# Shaping a minibinder against farnesyl diphosphate synthase

The target was a eukaryotic farnesyl diphosphate synthase.

Target sequence: MAGETRPEALDLAQGICVQIGQYFQIQDDFLDCYGDPEVIGKVGTDIEDSKCCWIVCTALEVASDSQKEIIKSNYGQKDPAAVARVKAVYEELGMKGRFGAYEAESYERLSALISEQKLLPEGVFTNLLQKIYKRSK

Starting binder sequence: QSRFDRSFRERRRRFREFIRSFIQFFDDYIAEVRARPESSDDDDDDDKLELLVELRDHLLEVLEEAFDEMIRRWIEFFRILQ

Modelled complex:
Amino acid sequence: MAGETRPEALDLAQGICVQIGQYFQIQDDFLDCYGDPEVIGKVGTDIEDSKCCWIVCTALEVASDSQKEIIKSNYGQKDPAAVARVKAVYEELGMKGRFGAYEAESYERLSALISEQKLLPEGVFTNLLQKIYKRSK
Amino acid sequence: QSRFDRSFRERRRRFREFIRSFIQFFDDYIAEVRARPESSDDDDDDDKLELLVELRDHLLEVLEEAFDEMIRRWIEFFRILQ
Repeated sequence: MAGETRPEALDLAQGICVQIGQYFQIQDDFLDCYGDPEVIGKVGTDIEDSKCCWIVCTALEVASDSQKEIIKSNYGQKDPAAVARVKAVYEELGMKGRFGAYEAESYERLSALISEQKLLPEGVFTNLLQKIYKRSK
Repeated sequence: QSRFDRSFRERRRRFREFIRSFIQFFDDYIAEVRARPESSDDDDDDDKLELLVELRDHLLEVLEEAFDEMIRRWIEFFRILQ
């Protein structure tokens, strides 16, 4: 029964924090497109601004050639019709469901990692995880 | 300079704001524990607090590097598809 050492505990905790931060960034990109502007406090403009973000990069990875062409032809334009065409491709690709799957899988993985570590206060990590994963803004 | 450069700098600034709020979460806990009345048998709490302070002291650097790496990989992927 090997005990947890200080370097191992710190490495695990840093990894937990990194993964929570990665989720926050991916969630921020998701909410820019799918979030309620009244709740998030702004109208999302990542498509119009040609932002390099999780949702467009993931969409381009999984899209058909014709879907890629629609994204490429319409991304980064102020025209609302162009923005709508990009969003329609995201709907066809199930981007909301893909985020939901990532959210669920990462929450379970992080919860397990938090409960595995012994040398740091578990509650501060649990509360942080729940605060980040429950936010709608 | 390109739209990518402006977008990266803006995104990095937002990451830094998030990281500060992230670190504040740990600072609030540390301050709460330090404000508790001292008891004769808090050695385990002292050890946990010491480790948490060590984690907290490195969080800005660790989180910034990890987020910059993730964004760099997305930018490289995005350029290849253009």

All structures were predicted, and each outcome came from comparing the computed scores of their interfaces, not from measurement.

## The surface around target C17 and L128

The first candidate carried the binder mutations F25L, Y29L and E50D, and it scored below the starting design, which remained the template. On binder helix 1, F25 had spanned target V124, N127, L128 and K131, whereas leucine reached only target L128. L29 kept target V124 but lost target P121, and on helix 3 the shorter D50 gave up a salt bridge to target R6. Each replacement had less reach, so any of them could have contributed.

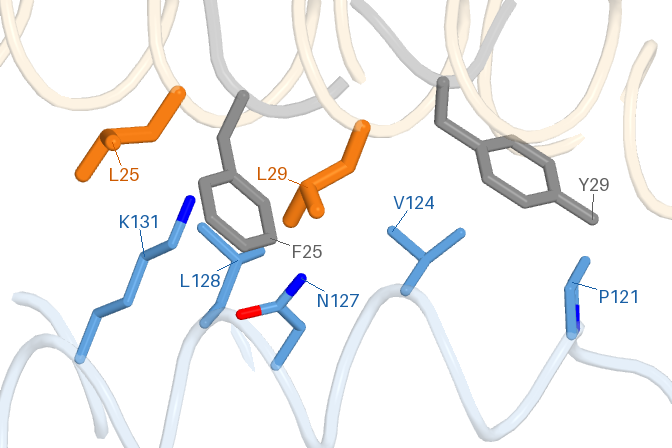
Binder mutations F25L and Y29L beside target P121, V124 and L128, with old side chains gray, new ones orange and target residues blue. These views use one predicted model apiece and draw its polar contacts as dashes; only those that persist from model to model count as bonds in the text.

With E50G, L55M and L59D, the modelled interface deteriorated sharply, and the binder could not be placed reliably. In the template, L55 had rested against target A13, Q14 and F125, and L59 against target C17. Burying an aspartate there was a plausible cause, since a charge is costly to remove from water, but glycine also eliminated the partner of target R6 and tends to destabilize helices.

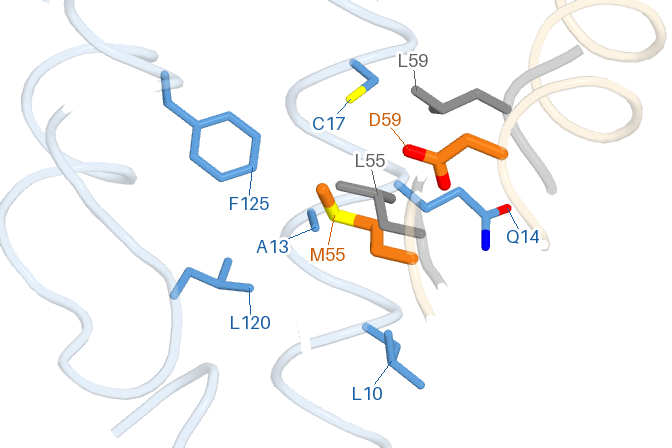
L55M and L59D with target A13, Q14, C17 and F125.

The combination of F26V, L63A and F67R scored far below the template. F26 had nestled among target V124, F125 and L128, but valine only grazed target V124. Alanine lost the hold of L63 on target C17 and V18, while position 67 made no lasting contact in either form. The loss of nonpolar bulk from both helices was the likely explanation.

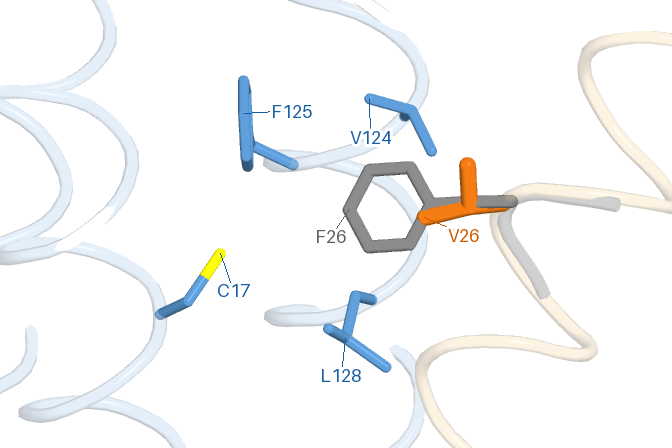
F26V with target V124, F125 and L128.

E10P, R11Y and F26Q made the modelled interface much worse. Proline removed a salt bridge to target K51 and may have distorted helix 1. Y11 exchanged a salt bridge with target D29 for hydrogen bonds to that residue and the backbone of target C52. Polar Q26, like valine before it, scarcely met target V124, which suggested that this hydrophobic patch needed the phenylalanine.

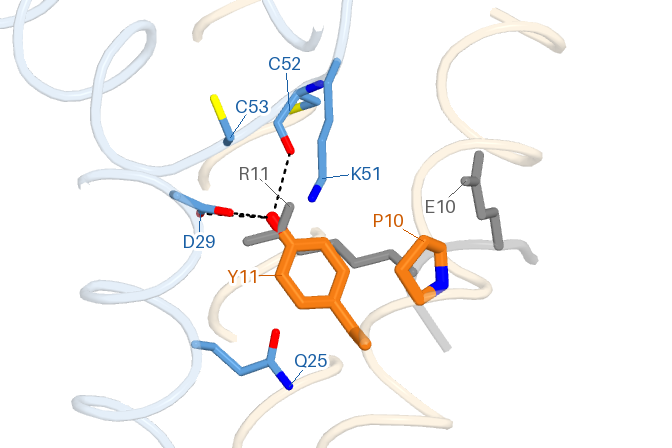
R11Y and E10P with target D29, K51 and C52.

A candidate bearing F25E, L55M and V62I fell below the template. E25 formed a salt bridge with target K131 and kept target L128, but let go of target V124 and N127. M55 lost target F125, while I62 still lay against target Q14. The new ion pair apparently did not repay the lost packing.

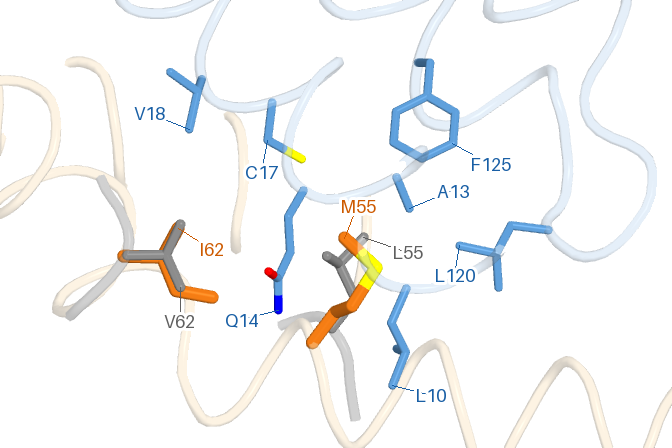
L55M and V62I with target A13, Q14 and F125.

## The region of target D29 and the adjoining helix surface

S7Y, R11Y and K48V left the modelled interface about as it was and were not kept. Y7 lost touch with target K51, and V48 preserved the contact with target P121. Y11 again hydrogen-bonded to target D29 and the backbone of target C52, and it lay against target Q25, C52 and C53. Its tolerance here pointed toward E10P or F26Q as the source of the earlier decline.

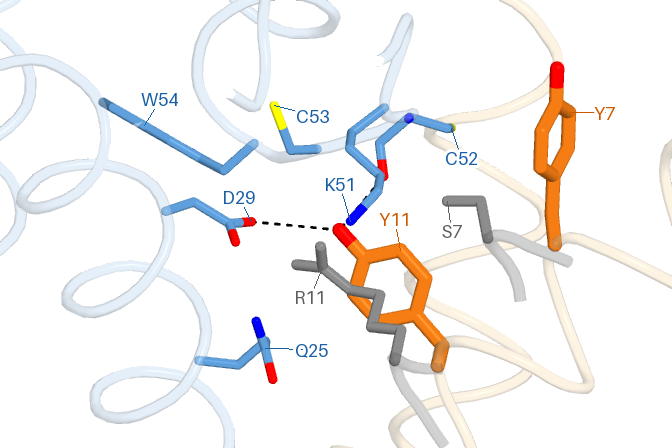
R11Y and S7Y with target Q25, D29, K51 and C52.

The candidate with D45V, K48Q and W74R scored above the template and replaced it. W74 had sat against target I26, C53, W54 and C57. Arginine retained most of that packing, reached target C52 and added a salt bridge to target D29, so its long stem and charged tip seemed suited to a nonpolar patch bordered by an acid. Q48 added target L120, and V45 made no consistent contact, but no mutation was tested alone.

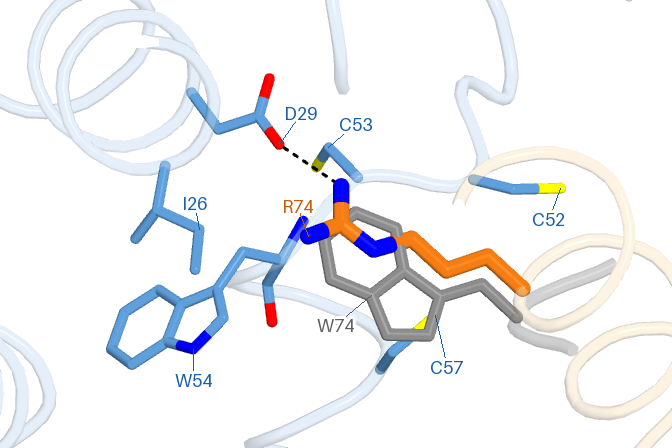
W74R with target D29, C52, C53, W54 and C57.

On the new template, F18Q, L52Q and L63G caused a large deterioration. Q18 kept target F24 but lost target L128, and Q52 stayed against target L120. Glycine left almost nothing of the L63 contact with target C17 and V18. The whole binder shifted, and its S7 and F8 parted from target K51, perhaps because the removed hydrophobic side chains had helped hold the helices in register.

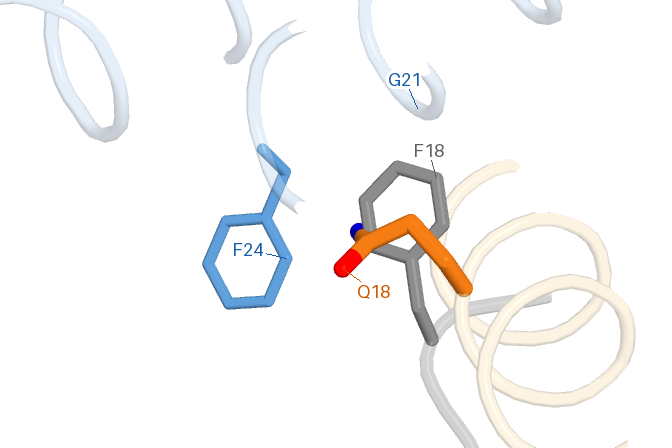
F18Q with target G21 and F24, the old binder superimposed on the new pose.

When F22M, F25K and A66S were introduced, the modelled interface improved, and this candidate became the template. M22 preserved the contacts with target C17 and L128. K25 moved from target V124 and N127 to target L128, near the like charge of target K131, and S66 only brushed target V18 and Q22. These local changes did not explain the gain. The binder may have settled differently, since F26 now reached target C17, L51 regained target L10 and M70 regained target Q22.

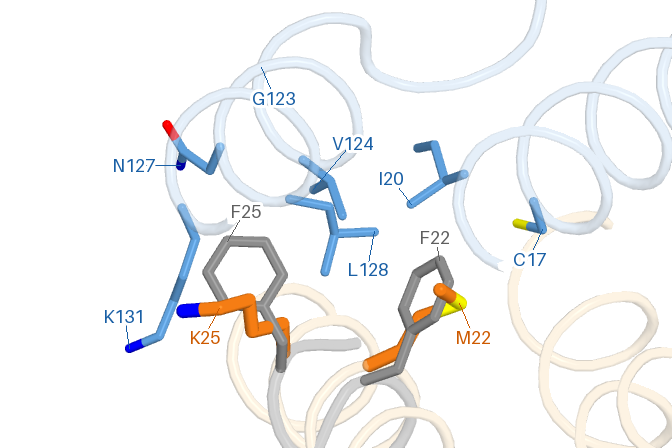
F25K and F22M with target C17, L128 and K131.

## The rim near target K51 and L60

R14K, I71M and F77I scored level with the template, which was retained. K14 maintained the salt bridge to target D28, suggesting that either positive side chain could serve. I77 kept target C57 and E61 and added target L60, while position 71 remained at the fringe of target Q25.

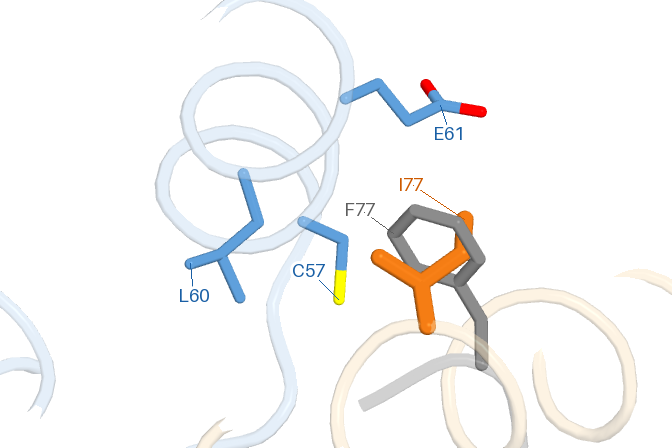
F77I with target C57, L60 and E61.

Introducing S7N, D47S and I71M made no appreciable difference, and the template stood. N7 still lay against target K51, although without the backbone hydrogen bond made by S7. Position 47 hardly met target R6 in either form, and the closer approach of M71 to target Q25 brought no net benefit.

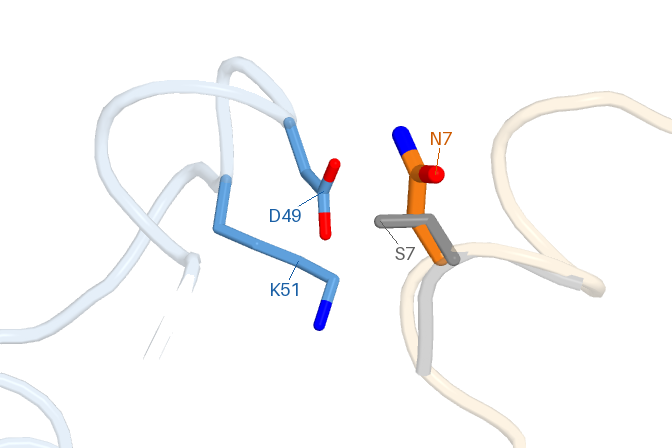
S7N with target D49 and K51.

The candidate containing S7A, F8H and L55M roughly matched the template without displacing it. A7 lost the hydrogen bond to target K51, while H8 continued to lean on that lysine. M55 kept target A13 and Q14 and traded target F125 for target C17. Methionine thus appeared acceptable here, making it a less likely cause of the earlier declines.

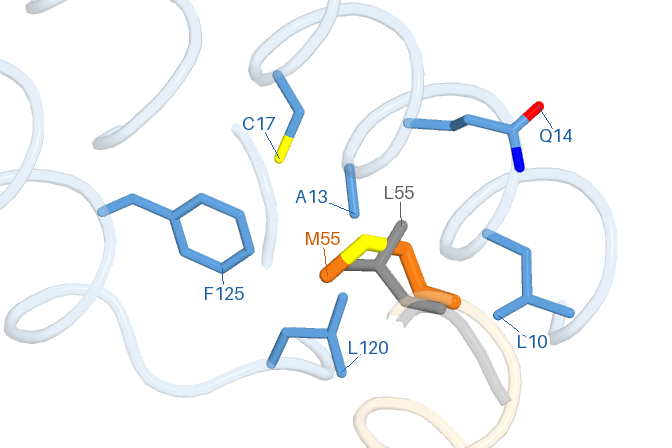
L55M with target A13, Q14, C17 and F125.

After F8E, R14K and E50Y, the score was essentially unchanged, and so was the template. E8 gained a salt bridge to target K51, though S7 lost its hydrogen bond there. K14 again paired with target D28. E50 had by now been only marginally in touch with target R6, so tyrosine had little to forfeit.

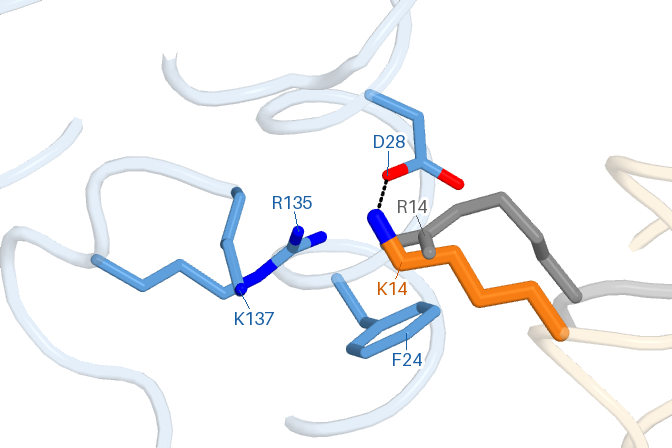
R14K with target F24, D28 and R135.

S7P, L55M and L81F scored on a par with the template and were set aside. Proline, near the start of helix 1, kept the backbone hydrogen bond to target K51. M55 reached target C17 and L119 in place of target F125. F81 stayed on target L60 and exchanged a backbone hydrogen bond to target K72 for contact with target K68. These trades seemed to balance.

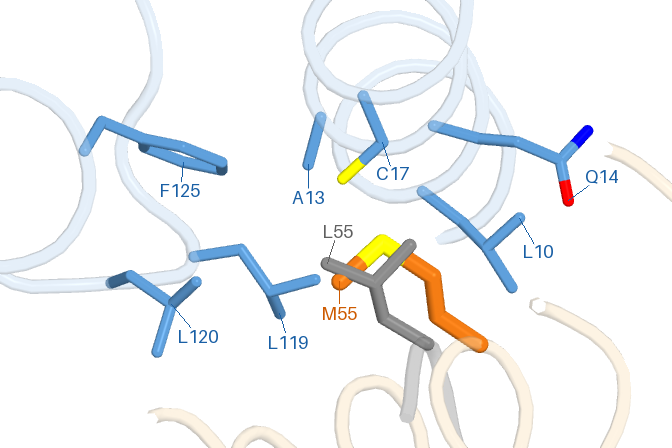
L55M with target C17, L119 and F125.

## The acidic patch and the central hydrophobic face

With F8W, L59Y and R74M, the candidate dropped far below the template. M74 still lay against target C52, C53, W54 and C57, but lacked the salt bridge to target D29 and the hydrogen bond to target Q25. The bulkier Y59 left target C17 for target L10 and Q14, and W8 lost target K51. Both the missing charge and a poor fit at position 59 were plausible causes.

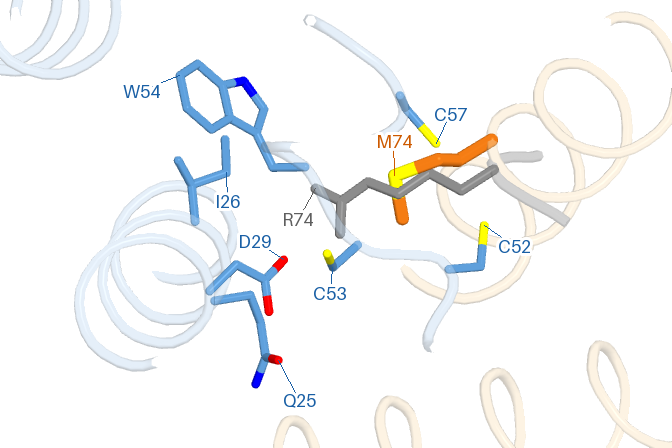
R74M with target Q25, D29, W54 and C57.

The mutations R11L, F26R and R74K brought a severe deterioration, leaving no trustworthy model of the complex. In the template, R11 had formed salt bridges with target D29, D32 and D46, which leucine could not do. F26R placed a charge where the ring had met target C17, V124, F125 and L128. Beside such drastic changes, the charge-preserving R74K could not be judged separately.

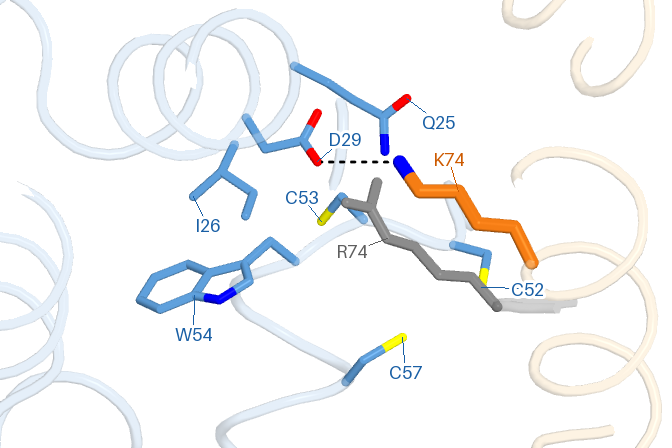
R74K with target Q25, D29, C53 and W54.

F18Y, V62A and L81F neither improved nor worsened the modelled interface noticeably, so the template was kept. Y18 covered target I20, F24 and I132 just as phenylalanine had, and the smaller A62 still touched target Q14. F81 again met target L60 and K68. Preservation of the main packing probably accounted for the even result.

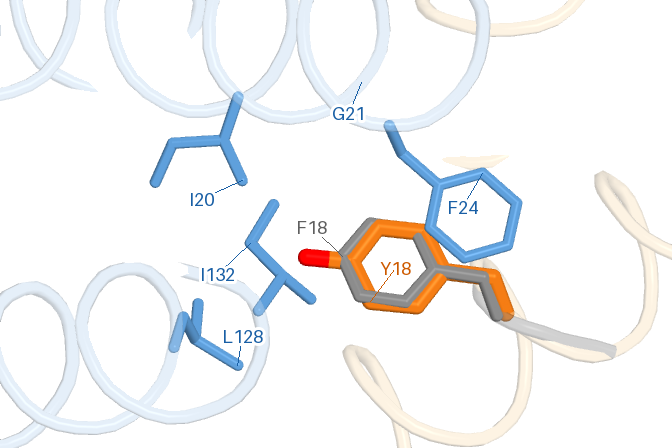
F18Y with target I20, F24 and I132.

A candidate combining E10A, R11E and R74L scored much lower than the template. A10 lost a salt bridge to target K42. E11 paired with target K51 and hydrogen-bonded to target Q25, but brought negative charge close to target D28 and D29. L74 merely skimmed target W54. Losing both arginines from the acidic patch likely outweighed the new polar contacts.

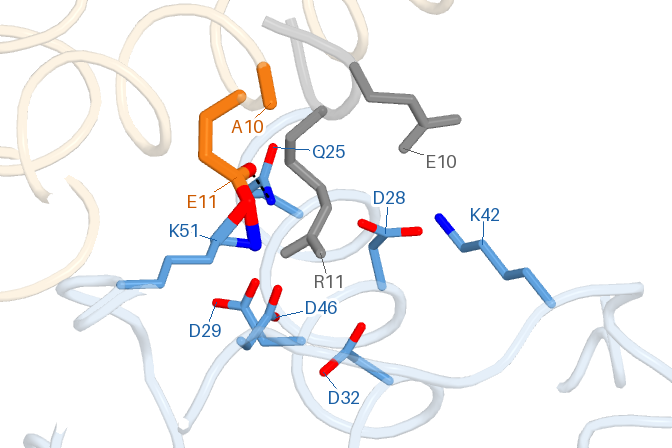
R11E and E10A with target D28, D29, K42 and K51.

With F15Y, L59F and L81A, the modelled interface deteriorated. Y15 kept target G21 and F24 and added target Q25, whereas A81 nearly lost target L60 and no longer bonded to target K72. F59 touched target C17 and V18, but binder L55 came away from target F125. Crowding by the larger ring or the truncation at position 81 could have been responsible.

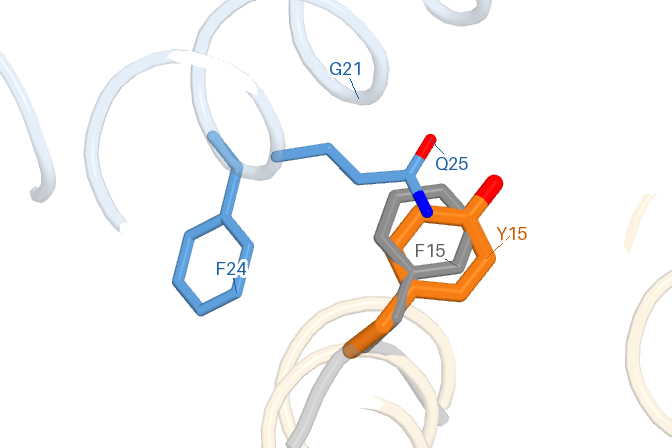
F15Y with target G21, F24 and Q25.

## The whole interface

The best design carried D45V, K48Q and W74R together with F22M, F25K and A66S. It scored far above the starting design, and its interface was predicted with confidence.

Final binder sequence: QSRFDRSFRERRRRFREFIRSMIQKFDDYIAEVRARPESSDDDDVDDQLELLVELRDHLLEVLEESFDEMIRRRIEFFRILQ

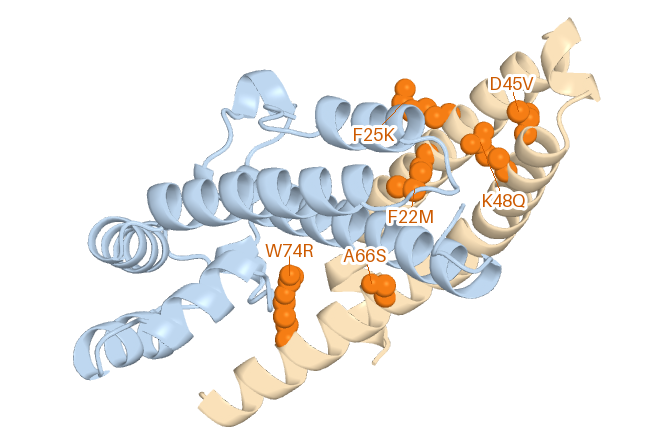
The final complex, with the target pale blue, the binder pale orange and side chains that differ from the start as orange spheres.

The predictions favored a hydrophobic face shared between binder helices 1 and 3. It included phenylalanine at 26 against target V124, F125 and L128, an aromatic ring at 18 against target F24, and a nonpolar residue such as methionine at 22. Leucine was favored at 59 and 63, near target C17, while 55 accepted leucine or methionine. Near target L60, binder position 77 accepted phenylalanine or isoleucine, and 81 accepted leucine or phenylalanine.

Beside this face, the predictions favored positive charge: arginine at binder position 11 for target D29, D32 and D46, arginine or lysine at 14 for target D28, and arginine at 74 to combine packing with a salt bridge to target D29. A hydrogen-bonding tyrosine at 11 was tolerated in the starting design. Binder rim positions 7 and 8 accepted varied side chains, with no clear gain.

The changes to avoid, inferred from mutations made in groups, were smaller or polar residues at binder position 26, truncation at 63, charged or aromatic residues at 59, leucine or glutamate at 11, and loss of the positive charge at 74.